User: The site on this target, an SseB protein N-terminal domain-containing protein from Kineococcus, combines a strand edge with a helix bearing both greasy and charged side chains. How can a 68-residue minibinder satisfy backbone hydrogen bonds, cover nonpolar surface and accommodate those charges together?

Target: MFAPVVAELGELDADGGDKSADMALALLTRPDGRRGLPLFTDLAALAAWRPDARPVPVPAEQAALSGVQEECDVLVLDPAGPVRFVVRRSAFWSLARGTAWVPAALDPAVAEAVRAAADGFDVVRGTRCEPGRGAELRVVLGLAPGLTREAVDEVLRGVGERLATGVVAERAESVEFRVLPA

Starting binder: QFKENDEAFMLIDLKKGVGLLEYVENGNTLVLAKAYKKSEKKKFKEIPGKKFKSREEALEEFEKLKNQ

Predicted complex (target, then binder):
Amino acid sequence: MFAPVVAELGELDADGGDKSADMALALLTRPDGRRGLPLFTDLAALAAWRPDARPVPVPAEQAALSGVQEECDVLVLDPAGPVRFVVRRSAFWSLARGTAWVPAALDPAVAEAVRAAADGFDVVRGTRCEPGRGAELRVVLGLAPGLTREAVDEVLRGVGERLATGVVAERAESVEFRVLPA
Amino acid sequence: QFKENDEAFMLIDLKKGVGLLEYVENGNTLVLAKAYKKSEKKKFKEIPGKKFKSREEALEEFEKLKNQ
Repeated sequence: MFAPVVAELGELDADGGDKSADMALALLTRPDGRRGLPLFTDLAALAAWRPDARPVPVPAEQAALSGVQEECDVLVLDPAGPVRFVVRRSAFWSLARGTAWVPAALDPAVAEAVRAAADGFDVVRGTRCEPGRGAELRVVLGLAPGLTREAVDEVLRGVGERLATGVVAERAESVEFRVLPA
Repeated sequence: QFKENDEAFMLIDLKKGVGLLEYVENGNTLVLAKAYKKSEKKKFKEIPGKKFKSREEALEEFEKLKNQ
């Protein structure tokens, strides 16, 4: 893959100078402020996007690490091409670590962290992870019957707070809970 | 009280530290929704004064909170 590198304005020197120009990754910025790292499958794809960018060959793992370092939310493969592919932070974080990507709902480490987060709540009788419909990960909690809404509220907030650190937060950007009687 | 036919759903954006809790009856009728923001102490605190008429309205507010 090729990463797009451009000279930073205001740090360029005259041609033939002894100073090196500062080079930076060209990033995508969406109107909502989210940042993306564009990557390219070939030189023509890069030239179609930004012909003045210098192509830098980069392994997928190094590209993913650069996306993490630049605080990108996505990697976008071939953004100017007819076929573009978007890789979310959870997936490219796995690439940066050199591990196979697994959806959070299928990740055994996520499932274990969910069980551990629920262990502190006696009313939680079971947990299950599923692909989310409104979030990346759905956590299904089996709760004892007869709880007040205040008790359900406290459980959901408490489990959510525990999931906000650790592997679930690392591998999923959003979580939804569904409560079922157990 | 949380009845057998009621459902509870909570959406959490883990990076932005925002949450939306919904209580729903009969599969889709919103009973109550509460919005939450993670405090400096890393606890979800309810954002007071939020009222919602529908799940669509609650989801719209959740999207606004994520983008602050």

Model: The starting binder pairs its first strand with the target's edge, its Ala8, Met10 and Ile12 making backbone hydrogen bonds to target Val179, Phe177 and Val175. Its other strands meet the helix. All structures and binding outcomes here are computed, not measured. Each trial mutates the template, meaning the best design so far.

User: What does M10F+I12Y do?

Model: Predicted affinity falls sharply. Binder Met10 lies against target Leu156 and Phe177, and binder Ile12 against target Gly160 and Phe177. The variant cannot be placed reliably; two rings may be too bulky between strand and helix.

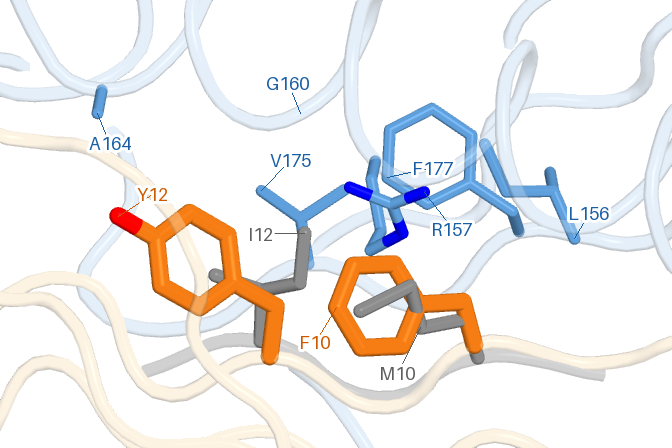
M10F+I12Y near target Leu156, Gly160 and Phe177, with old side chains gray, new ones orange and target residues blue. Dashes in these pictures mark polar contacts in a single prediction; the text goes by what most predictions agree on, which may be fewer bonds.

User: And L14F+K42A?

Model: Predicted affinity is about the same, so the template stays. In the binder's loop, Phe14 keeps most of leucine's contacts, trading packing against target Glu173 for Leu163. Binder residue 42 only grazes target Glu161 either way.

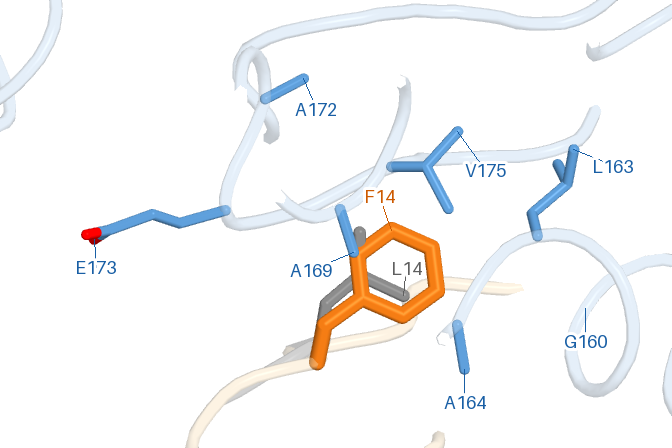
L14F beside target Leu163, Ala164 and Val175.

User: What about F9D+D13E+L21K?

Model: This variant is far less likely to bind, by the model. On the binder's strands, Phe9 rests on target Arg178, Leu21 meets target Asp153, and Asp13 hardly engages. Two of the new charges look complementary, yet no dependable complex emerges, perhaps because nonpolar packing is lost.

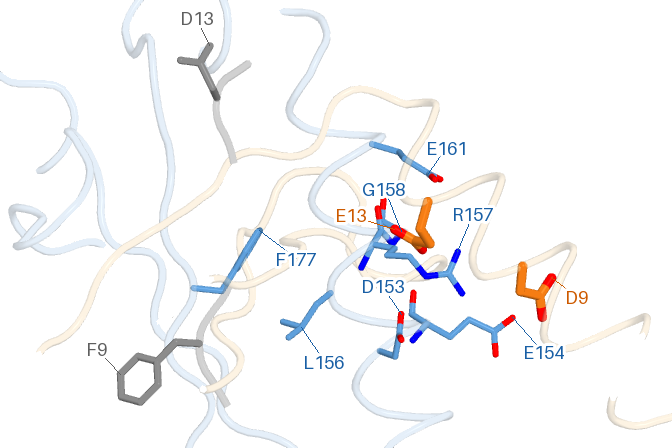
F9D+D13E overlaid on the template's pose, with target Asp153, Arg157 and Phe177.

User: How does F2Y+M10Y fare?

Model: Predicted affinity is much lower. The binder's loop residue Phe2 covers target Val152 and Val179, and its Met10 also has greasy neighbors. Burying hydroxyls there could be costly, though the new geometry is uncertain.

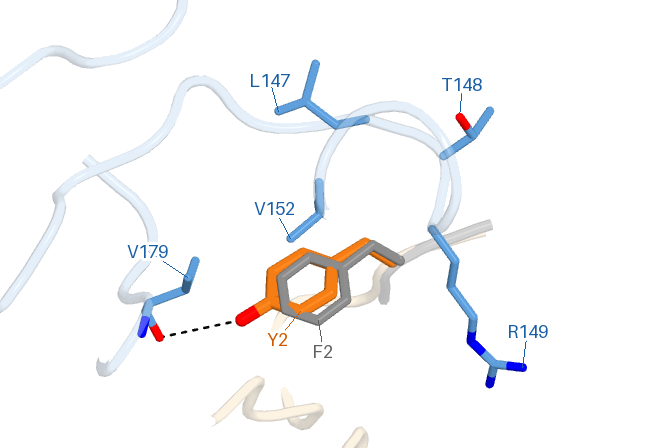
F2Y near target Leu147, Val152 and Val179.

User: What happens with E7Q+L14Y?

Model: Predicted affinity rises, and this becomes the template. Binder Tyr14 gives up leucine's contact with target Val168 but packs against Gly160 and Leu163 and hydrogen-bonds to the Gly160 backbone. Binder Gln7 loses glutamate's salt bridge to target Arg178. The tyrosine is the likelier contributor, but the trial does not isolate it.

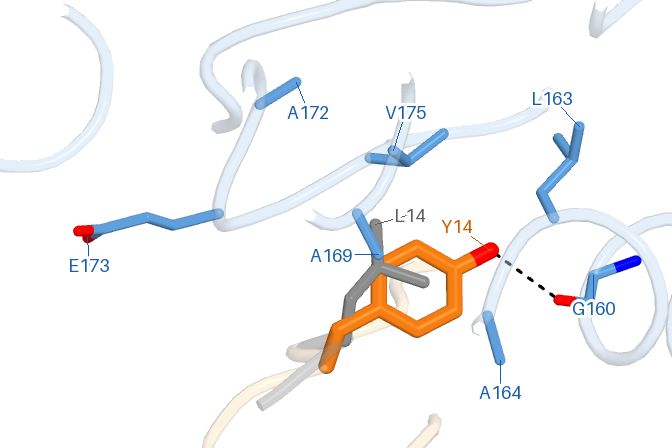
L14Y beside target Gly160, Leu163 and Ala164.

User: And Y14L+V31T?

Model: Predicted affinity falls steeply. Binder residue 14 loses target Gly160 and Leu163, and binder Ile12 also leaves Gly160. The binder gains a Thr31 hydrogen bond and a Glu25 salt bridge to target Arg149, which apparently cannot compensate.

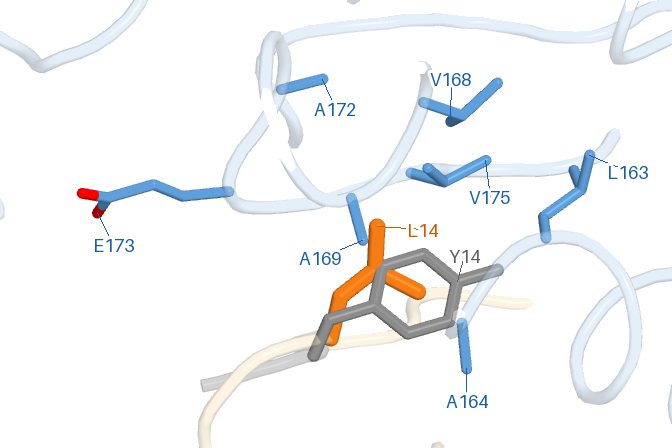
Y14L near target Ala164, Val168 and Ala169.

User: What does A8I+F44N give?

Model: By the model, it is much less likely to bind. Binder Ala8 sits against target Val179, while Phe44, on the binder's fourth strand, lies over target Glu161. Crowding at the first or lost cover at the second could be responsible, but no trustworthy structure distinguishes them.

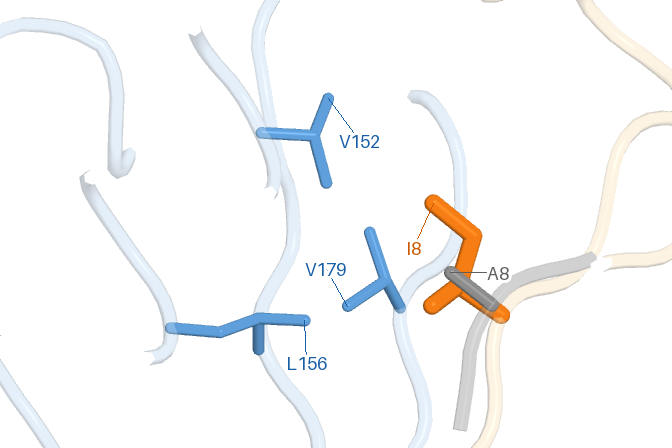
A8I among target Val152, Leu156 and Val179.

User: How about Y23F+V31L?

Model: Predicted affinity is higher, and both mutations join the template. On the binder's second strand, Phe23 sheds tyrosine's hydrogen bonds to target Arg149 and Asp153 but still lies against Arg149 and Val152. On the neighboring strand, binder Leu31 reaches target Arg149, which valine only brushed. Nonpolar cover may suit that arginine's long hydrocarbon stem.

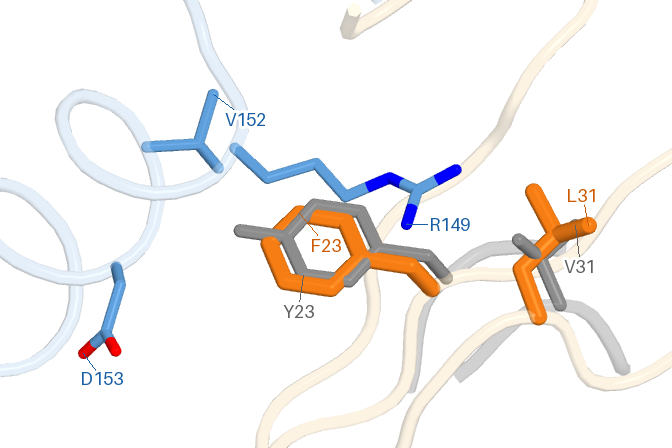
Y23F+V31L beside target Arg149, Val152 and Asp153.

User: And Q1D+M10L+Y36E?

Model: Predicted affinity falls a long way. In the template, binder Gln1 barely engages, Met10 contacts target Leu156, Arg157 and Phe177, and binder Tyr36 hydrogen-bonds to target Asp153. The variant's placement is unreliable, but branched leucine may fit poorly, and glutamate could repel that aspartate.

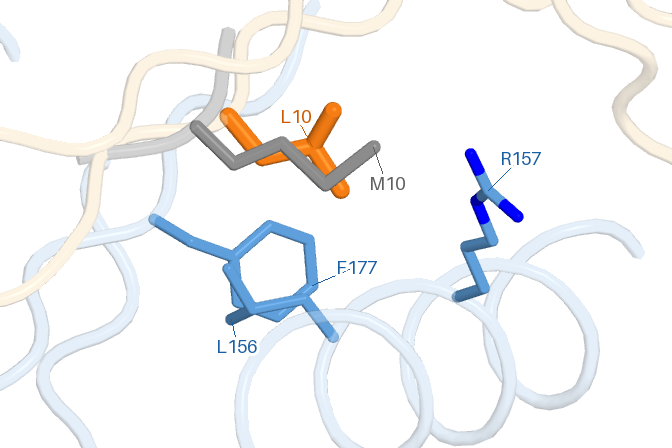
M10L among target Leu156, Arg157 and Phe177.

User: What comes of K15Y+L32E?

Model: The design is far less likely to bind, by the model. Binder Lys15 sits near the like-charged target Arg89, and binder Leu32 only skims target Arg149. No credible complex is predicted, and the old contacts do not explain why.

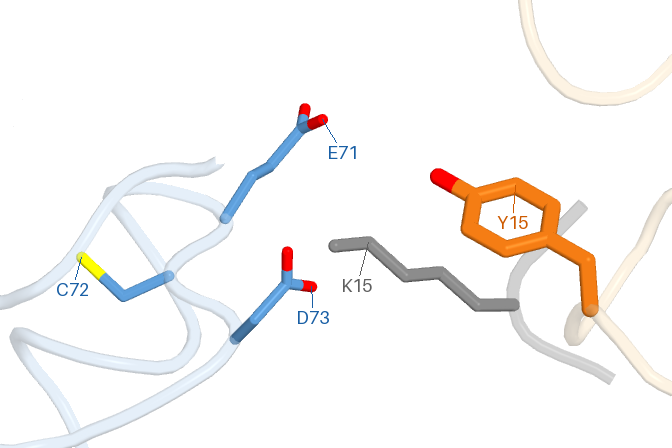
K15Y overlaid on the template's pose, near target Glu71, Cys72 and Asp73.

User: What about A8Y+M10Y?

Model: Predicted affinity is far lower. Binder Tyr10 keeps methionine's partners, and Tyr8 adds target Arg149, Val152 and Leu156. However, binder Phe2 and Phe23 lose target Val152, and binder Leu31 loses target Arg149. The added bulk seems to displace existing packing.

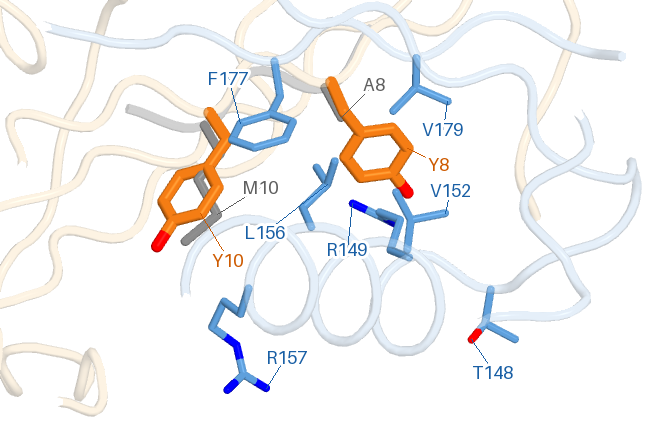
A8Y+M10Y near target Val152, Leu156 and Phe177.

User: And F23W+Y36E?

Model: Predicted affinity falls heavily, with no reliable bound arrangement. Tryptophan may overfill binder Phe23's place against target Arg149 and Val152. Alternatively, replacing binder Tyr36 may forfeit its hydrogen bond to target Asp153 and its packing against Arg157.

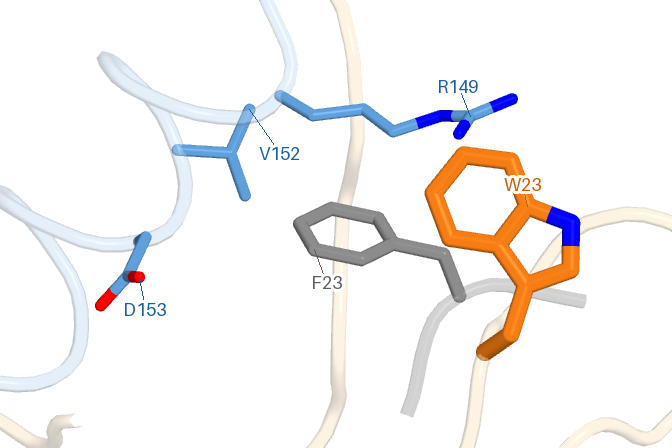
F23W overlaid on the template's pose, beside target Arg149, Val152 and Asp153.

User: How does F9L+Y14I+F23L do?

Model: It is much less likely to bind, by the model. Binder Leu9 scarcely reaches target Arg178, binder Ile14 loses target Gly160 and Leu163, and binder Leu23 loses target Val152. Each covers less than the ring it replaces, so the cost may be shared.

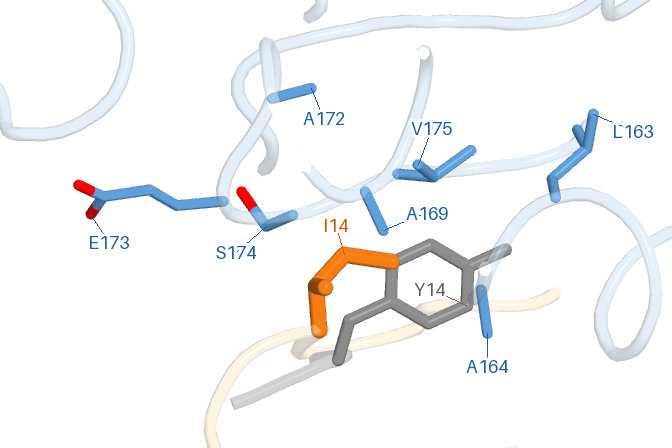
Y14I near target Ala164, Ala169 and Val175.

User: What does F9I+K15Y+K38L do?

Model: Predicted affinity rises, and all three enter the template. Binder Ile9 maintains packing against target Arg178, while binder Tyr15 rests on target Arg89, plausibly replacing repulsion with contact. Binder Leu38 grazes target Ala164, where lysine had no steady partner. Elsewhere, binder Lys42 gains target Ala164 and Thr165, and binder Phe44 takes over from Ile12 against target Gly160. K15Y also appeared with L32E, which casts suspicion on that glutamate.

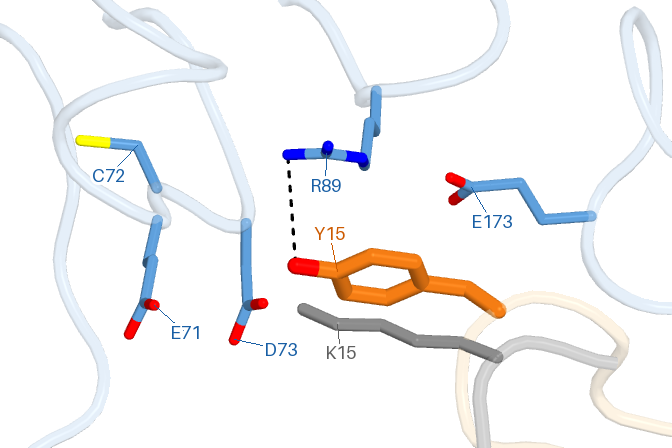
K15Y near target Asp73, Arg89 and Glu173.

User: And Q1S+Y15F+R55V?

Model: Predicted affinity is much lower. Binder Gln1 has a backbone hydrogen bond to target Arg149, binder Tyr15 meets target Arg89, and Arg55, in the binder's helix, has no steady target contact. The variant cannot be positioned with confidence, leaving the cause unclear.

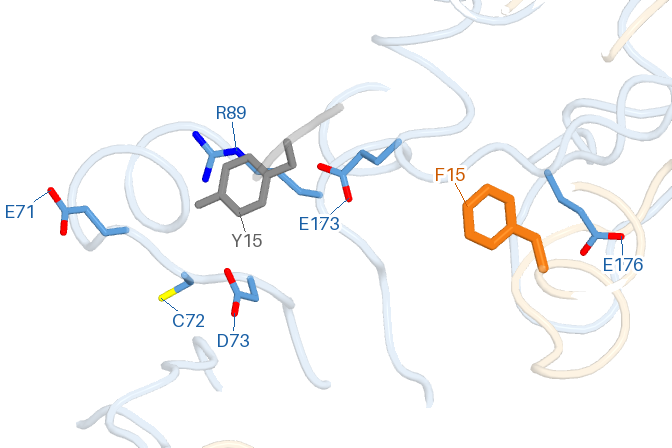
Y15F overlaid on the template's pose, near target Asp73, Arg89 and Glu173.

User: What about Q1S+Y14F?

Model: Predicted affinity is essentially unchanged, and the template stays. Binder Ser1 loses the bond to target Arg149, and binder Phe14 loses target Gly160 but keeps Leu163 and its other partners. The hydroxyl at binder position 14 thus looks dispensable here. Q1S seems tolerated too, pointing to Y15F or R55V in the previous trial.

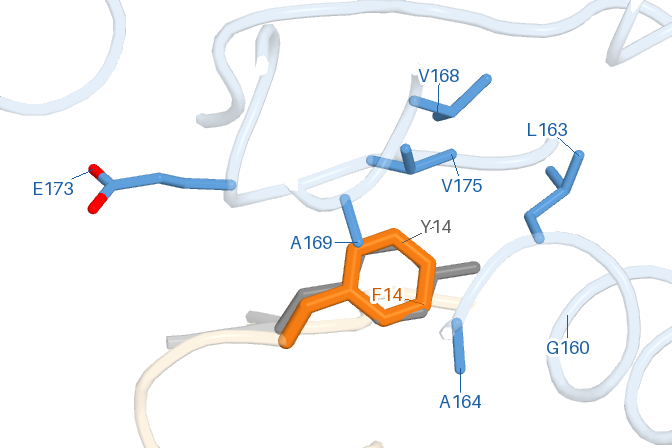
Y14F beside target Gly160, Leu163 and Ala164.

User: Which design is best overall?

Model: The one carrying E7Q+F9I+L14Y+K15Y+Y23F+V31L+K38L, with a confidently modelled interface and far higher predicted affinity than the start.

Final binder: QFKENDQAIMLIDYYKGVGLLEFVENGNTLLLAKAYKLSEKKKFKEIPGKKFKSREEALEEFEKLKNQ

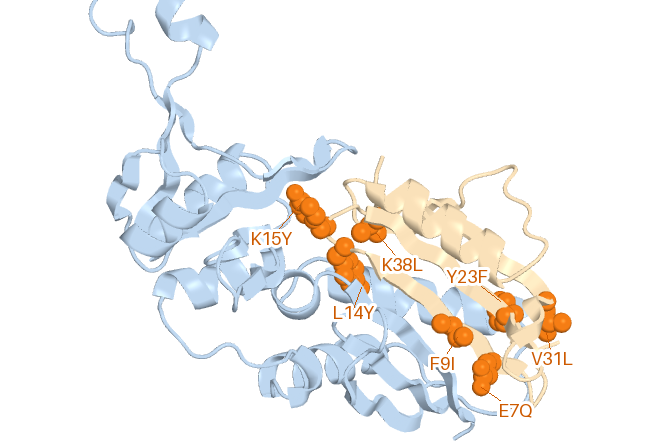
The final complex, with the target pale blue, the binder pale orange and mutated side chains as orange spheres.

User: So what does this target want from a binder?

Model: The predictions favor backbone pairing with the target's strand edge through binder positions 8, 10, 12 and 14, keeping small Ala8, flexible Met10 and aliphatic Ile12. At binder position 14 they lean toward a ring reaching target Leu163, although phenylalanine brought no clear gain over leucine early on.

They also favor nonpolar binder Phe2, Phe23 and Leu31 around target Arg149 and Val152, isoleucine or phenylalanine at binder position 9 against target Arg178, and binder Tyr15 against target Arg89. The helix's acids keep their partners: binder Lys34 and Tyr36 for target Asp153, and binder Lys43 and Phe44 for target Glu161.

They disfavor extra bulk at binder positions 8, 10 and 12, and charges replacing packed side chains. Since every trial combines mutations, these preferences for individual positions remain inferences.